Scientist: The target is a lasso peptide biosynthesis B2 protein from Nitrospiraceae. What is its binding site like?

Colleague: It combines strands bearing hydrophobic side chains with neighbouring helices and loops. All the structures, and every verdict on whether a mutation helps binding, come from computation rather than measurement.

Scientist: The target sequence is: MMQNTLHRLTELSRIDWVLLPQLALASYALRIAVRMMSLPQLTRLLVSVSASPAFSVLPFPHSRCTAPKLITLAEKVVRILHRRNCCLTRSLLIFWLLKTRRESAQLLIGVSMHAAVFESHAWIMHNGEVVADSPGLVRRFISLQSF

The starting minibinder, of 94 residues, is: MDFEDLALLFLFLFGLLFKYAKEHSDDFGGGQLRELKELHKKFKRAIAKFFKKVKSSSDEEKRKEAEEELKNLLIELFSPYQDVFLRIIFSFSS

A model of the two together, with the target as the first chain:
């Protein structure tokens, strides 16, 4: 009886299986793009792509998913495929997804020093909340730039 | 971050800027080196101001206010160099 409920949940995941390859390709493209262009150039490009009628349908069919679902899928894709802490790639992917969906997204880049250990971090604010990241961790950083 | 963390963060960021300026000295004129010297001077004044404020008060809230003021000054001082920092901080491939 719980097995029938799990079966219906797998029907919802069909859209996930269509979205995942596209998110994987986008994450790879973003990883390359970060090395080839400045972050301001890349964020402007992502906004332009998200506004384009030809490209705003991608990743197809994102309109059938909620924004939280897309964010969860993106986080999983980056975590699985890149294996390292790729907070910038994850944040750029989520930034593009939210902009394509005409939703709020602010990309933040911050730095911290704690016990003589320097760290840098990238995260997304969506509707006033940190997404795909720990709010406690993010509070440790000073934001030096936002997009 | 407390005061020690903030001071170390400044020194680290300043060191990154100084190294970048040396490596790109062909692109940097005397004006950029002068600006880096002024940045360092402003930070030293901010440190002196922080100690003066904290030494005259044992109030934990006053200390936290002074640390927040120092944090905001650090953000302001490095704001003109945001593009340089992005290039330095995220230049390492993963």
């Amino acid at each position: 009886m719980m097995q029938n409920t799990l079966h219906r949940l797998t029907e919802l995941s069909r859209i996930d299986w269509v979205l995942l390859p596209q998110l994987a390709l986008a994450s790879y493209a973003l990883r390359i793009a970060v090395r080839m262009m400045s972050l301001p150039q890349l964020t402007r490009l992502l906004v332009s792509v998200s506004a384009s009628p030809a490209f705003s349908v991608l990743p197809f069919p994102h309109s059938r998913c909620t924004a939280p679902k897309l964010i969860t899928l993106a986080e999983k894709v980056v975590r699985i495929l890149h294996r390292r802490n790729c907070c910038l790639t994850r944040s750029l992917l989520i930034f593009w997804l939210l902009k394509t969906r005409r939703e709020s997204a602010q990309l933040l880049i911050g730095v911290s020093m704690h016990a003589a250990v320097f760290e840098s971090h990238a995260w997304i604010m969506h509707n006033g909340e940190v997404v795909a990241d720990s709010p406690g961790l993010v509070r440790r950083f000073i934001s030096l730039q936002s997009f | 971050m407390d005061f020690e963390d903030l001071a170390l963060l400044f020194l680290f960021l300043f060191g990154l800027l100084f190294k970048y300026a040396k490596e790109h000295s062909d692109d940097f004129g005397g004006g950029q080196l002068r600006e880096l010297k002024e940045l360092h001077k402003k930070f030293k004044r901010a440190i002196a101001k922080f100690f003066k404020k904290v030494k005259s008060s044992s109030d934990e809230e006053k200390r936290k206010e002074a640390e927040e003021e120092l944090k905001n000054l650090l953000i302001e001082l490095f704001s003109p160099y945001q593009d340089v920092f992005l290039r330095i901080i995220f230049s390492f491939s993963s």

Taking the best design so far as the template, what does F12I do?

Colleague: Binder Phe12, in helix 1, rests against target Met113 and Phe118. The mutant comes out behind in the prediction. It cannot be placed reliably, but isoleucine probably covers those side chains less well than a broad ring.

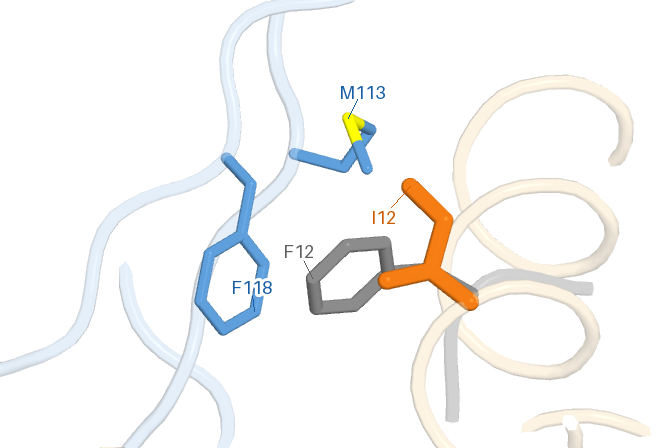
F12I near target Met113 and Phe118, with the old side chain gray, the new one orange and target residues blue. These views use one predicted model apiece and draw its polar contacts as dashes; the text follows the consensus of the predictions, so the two can differ.

Scientist: What about D83T?

Colleague: Binder Asp83, in helix 4, grazes target Pro40 and Gln145. Predicted binding is improved, and this becomes the template. Thr83 only brushes target Ser38, but binder Phe78 gains target Leu144 and Gln145, and binder Ile89 gains target Ser120, while binder Ile75 and Gln82 lose contacts. The benefit may come from this resettling.

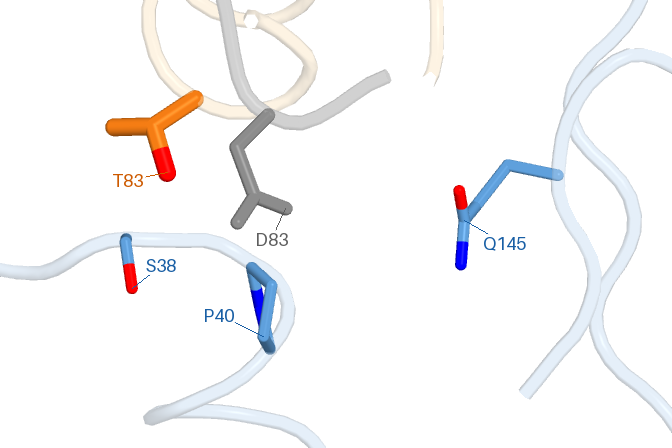
D83T beside target Ser38, Pro40 and Gln145.

Scientist: And L13M with Q82R?

Colleague: Binder Leu13, in helix 1, touches target Phe118, and binder Gln82, in helix 4, hydrogen-bonds to target Gln145. The calculation strongly disfavors the pair, giving no dependable structure. A long, charged arginine might disrupt that bond, though neither mutation is isolated.

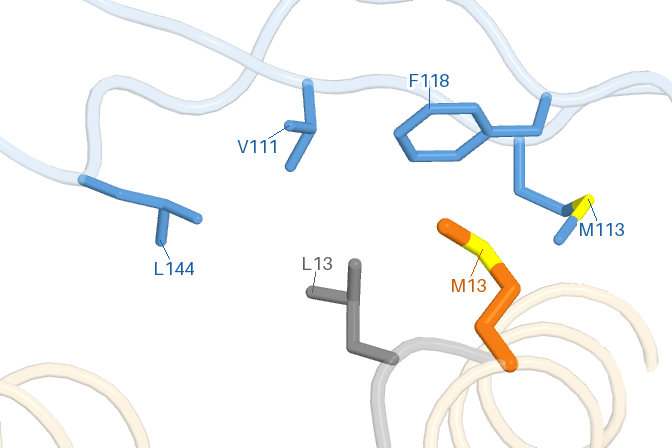
L13M overlaid on the template's pose, near target Val111, Met113, Phe118 and Leu144.

Scientist: How do L9A, F78Y and S93M fare together?

Colleague: Binder Leu9, in helix 1, lies against target Val111, Ser112, Met113 and Phe118. Binder Phe78, in helix 3, meets target Leu144 and Gln145, and Ser93 in the binder's tail skims target Asn85. This mutant is predicted to weaken binding. Tyr78 keeps the same partners and Met93 enters a pocket around target Leu88 and Ile109, but Ala9 hardly reaches the strands. Losing leucine's bulk plausibly outweighs any gain.

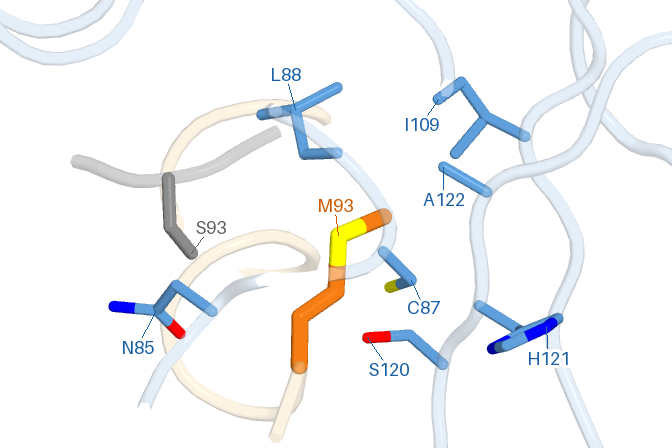
S93M near target Cys87, Leu88, Ile109 and Ser120, with the old binder overlaid on the new pose.

Scientist: What happens with L6V?

Colleague: Binder Leu6, in helix 1, only just reaches target Ile142. Predicted binding is essentially unchanged, so the template stays. Valine sits against Ile142, but that contact brings no evident advantage.

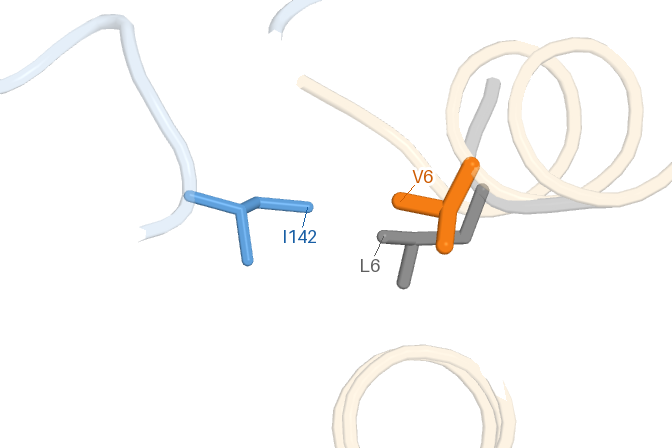
L6V beside target Ile142.

Scientist: And F78Y and S93M with S94N?

Colleague: Binder Phe78 and Ser93 start as before, and the terminal Ser94 touches target Cys86. The calculation favors this mutant, and all three mutations carry forward. Tyr78 adds a hydrogen bond to target Gln145. Met93 nestles among target Cys87, Leu88, Ile109, Ser120, His121 and Ala122, its backbone hydrogen-bonding to Ser120. Asn94 pairs backbone to backbone with target Asn85 and Cys86.

A buried methionine and these bonds probably anchor the binder, though credit cannot be divided. The contrast with the L9A mutant could reflect keeping Leu9, adding Asn94, or both.

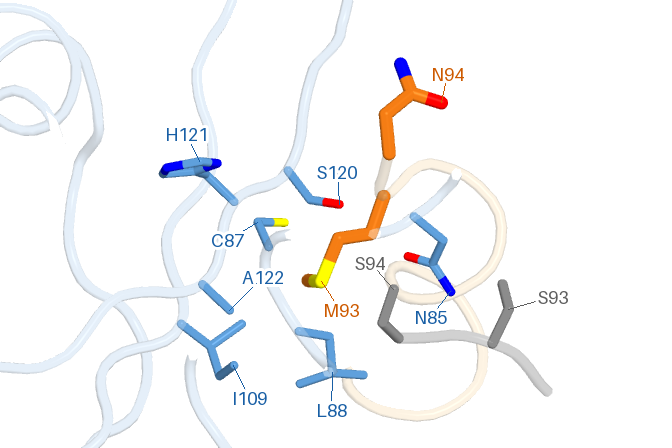
S93M and S94N near target Asn85, Leu88, Ile109 and Ser120, with the old binder overlaid on the new pose.

Scientist: What of L13I, Y78K and M93R?

Colleague: Binder Leu13 contacts target Phe118, Tyr78 holds target Leu144 and Gln145, and Met93 occupies the pocket. Predicted binding is greatly reduced, with no trustworthy placement. Putting positive charges against hydrophobic surfaces is a likely cause, although isoleucine's branching could contribute.

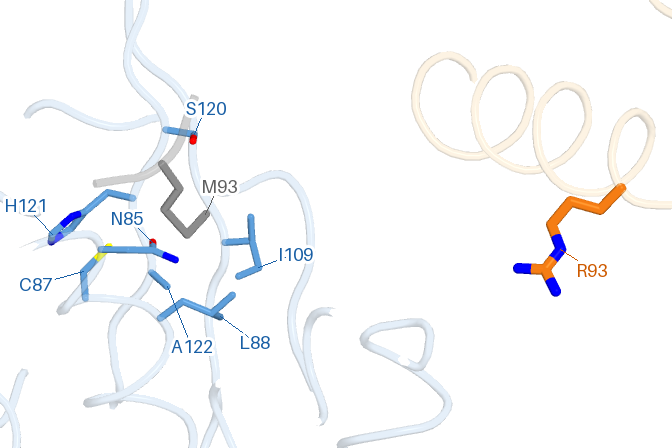
M93R overlaid on the template's pose, among target Cys87, Leu88, Ile109 and Ala122.

Scientist: How about F85I and I89L?

Colleague: In binder helix 4, Phe85 has no lasting target contact, while Ile89 touches target Ser120 and hydrogen-bonds to it through the backbone. The pair comes out behind in the prediction. Ile85 stays off the target, and Leu89 keeps the bond while adding target Val111 and Phe118. The contacts don't explain the loss.

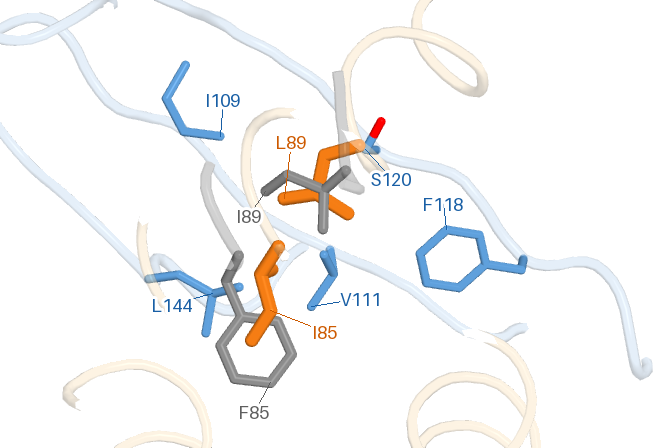
I89L and F85I with target Ile109, Val111, Phe118, Ser120 and Leu144.

Scientist: What do D5T, Y78N and F92R do?

Colleague: Binder Asp5, in helix 1, leans on target Met113, Tyr78 on target Leu144 and Gln145, and Phe92, in helix 4, on target Phe118. Together they are predicted to weaken binding sharply. The resulting arrangement is uncertain, but replacing two rings with polar side chains likely sacrifices hydrophobic cover.

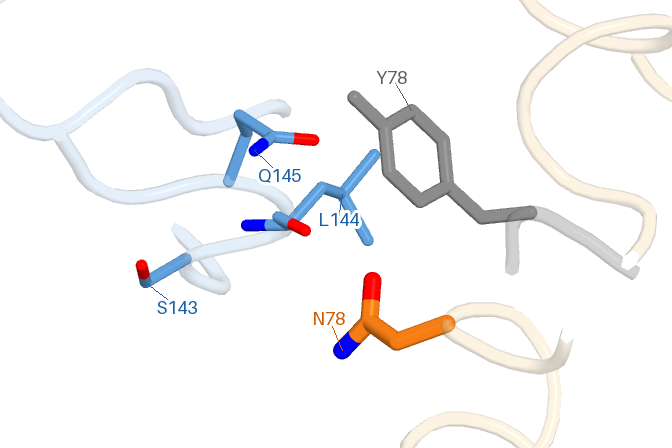
Y78N overlaid on the template's pose, beside target Ser143, Leu144 and Gln145.

Scientist: And K71P with Y78I?

Colleague: Binder Lys71, in helix 3, brushes target Ile142, while Tyr78 has its hydrogen bond to target Gln145. This mutant is disfavored by the calculation. Pro71 settles against Ile142, but Ile78 retains only target Leu144. The lost bond may matter, as may proline's tendency to distort helices.

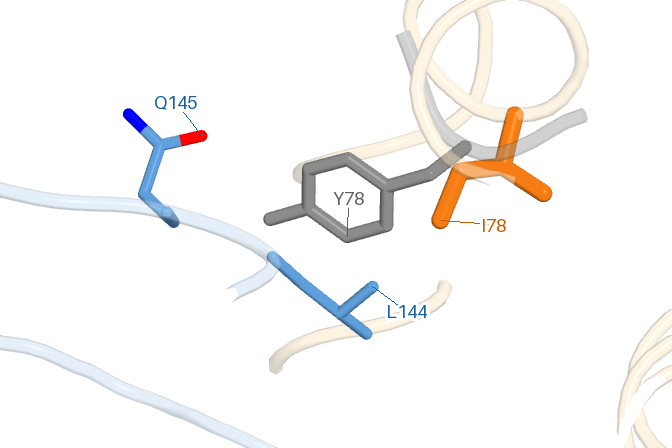
Y78I beside target Leu144 and Gln145.

Scientist: What about L74S alone?

Colleague: Binder Leu74, in helix 3, makes only glancing contact with target Ile142. The mutant falls far behind in the prediction and has no reliable pose. So slight a contact hardly explains that; perhaps leucine supports the binder's own fold.

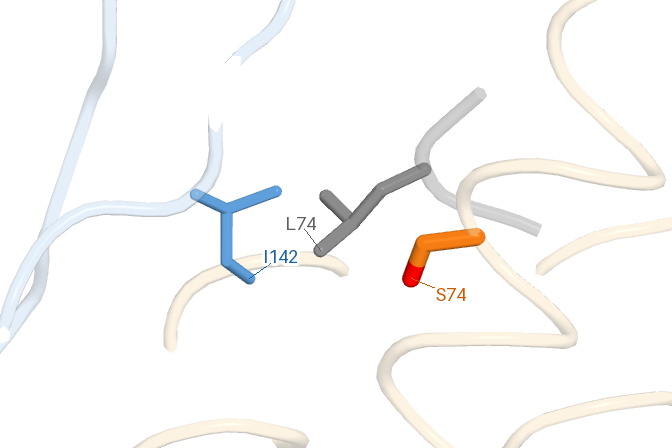
L74S overlaid on the template's pose, near target Ile142.

Scientist: How do L8A and L13M fare?

Colleague: In binder helix 1, Leu8 touches target Met113 and Leu13 touches target Phe118. The pair is predicted to strengthen binding and joins the template. Ala8 still meets Met113, while Met13 spans target Val111, Phe118 and Leu144, and binder Leu74 now rests on target Ile142 and Leu144. Methionine's flexible reach may bridge the strands, though alanine could also help. This makes Q82R the likelier cause of the earlier L13M mutant's loss, albeit on another template.

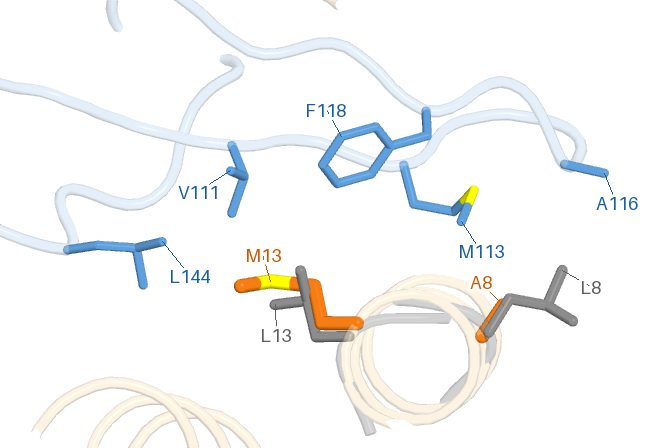
L13M and L8A with target Val111, Met113, Ala116, Phe118 and Leu144.

Scientist: And L9F with Q82V?

Colleague: Binder Leu9 fits among target Val111, Ser112, Met113 and Phe118, and Gln82 hydrogen-bonds to target Gln145. Predicted binding is much reduced, and no convincing complex emerges. Phenylalanine may crowd the space, and valine's side chain cannot hydrogen-bond; either could be responsible.

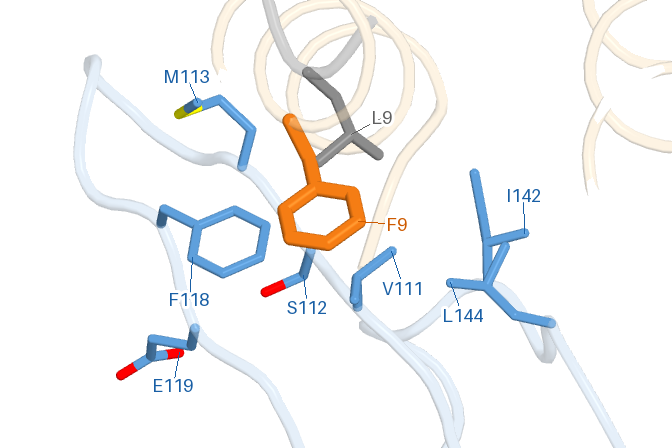
L9F overlaid on the template's pose, among target Val111, Ser112, Met113 and Phe118.

Scientist: What does L11Y do?

Colleague: Binder Leu11, in helix 1, has no consistent target partner. The mutant comes out about level in the prediction, and the template is kept. Tyrosine finds no partner either, which probably explains the tolerance.

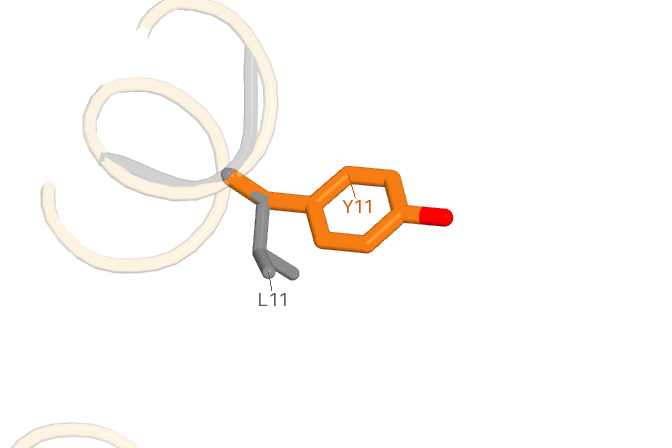
L11Y, with no target residue close enough to draw.

Scientist: What about L73K, T83P and F90A?

Colleague: Binder Leu73, in helix 3, and Thr83 lack stable target contacts, whereas Phe90, in helix 4, lies on target Val34, Leu39 and Leu88. The calculation heavily disfavors this mutant. Lys73 and Pro83 remain off the target, Ala90 scarcely reaches Val34 and Leu88, and binder Met13 loses target Val111 and Phe118. Removing the ring probably leaves a gap, while lysine and proline may unsettle the helices.

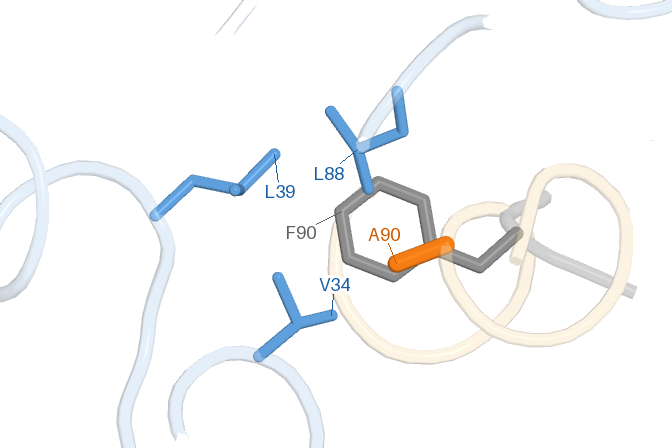
F90A beside target Val34, Leu39 and Leu88.

Scientist: Which design is best overall?

Colleague: The one carrying L8A, L13M, F78Y, D83T, S93M and S94N. It comes out far ahead of the start in the prediction, with a confidently modelled interface.

Its sequence is: MDFEDLAALFLFMFGLLFKYAKEHSDDFGGGQLRELKELHKKFKRAIAKFFKKVKSSSDEEKRKEAEEELKNLLIELYSPYQTVFLRIIFSFMN

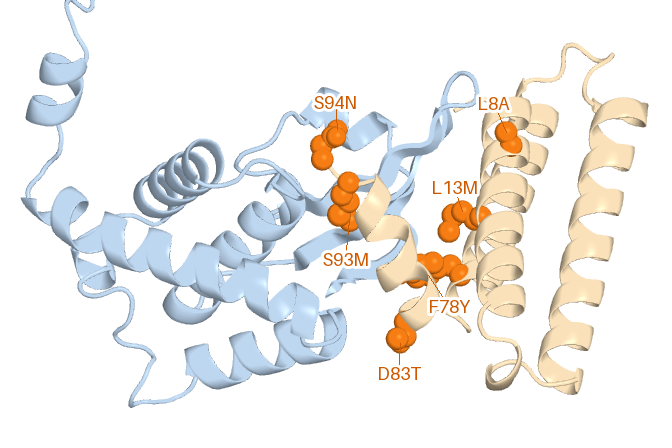
The final complex, with the target pale blue, the binder pale orange and side chains that differ from the start as orange spheres.

Scientist: So what does this target want from a binder?

Colleague: The predictions favor well-fitted hydrophobic cover. Binder Leu9, Phe12 and Met13 offer an aliphatic chain, a ring and a flexible chain to the patch formed by target Val111, Met113 and Phe118, with binder Phe92 adding another ring. Bulky binder Leu86 and Phe90 cover the region around target Leu39, and the long, uncharged Met93 fills the pocket by target Leu88 and Ile109.

They also favor hydrogen bonds from binder Tyr78 and Gln82 to target Gln145, and from the binder's C-terminal backbone to target Ser120 and Cys86. Many of these preferences rest on combined mutations, so individual roles remain inferred. The calculations argue against shrinking or charging the hydrophobic anchors, enlarging binder Leu9, putting proline in helices, or assuming that a lightly contacting residue such as binder Leu74 is expendable.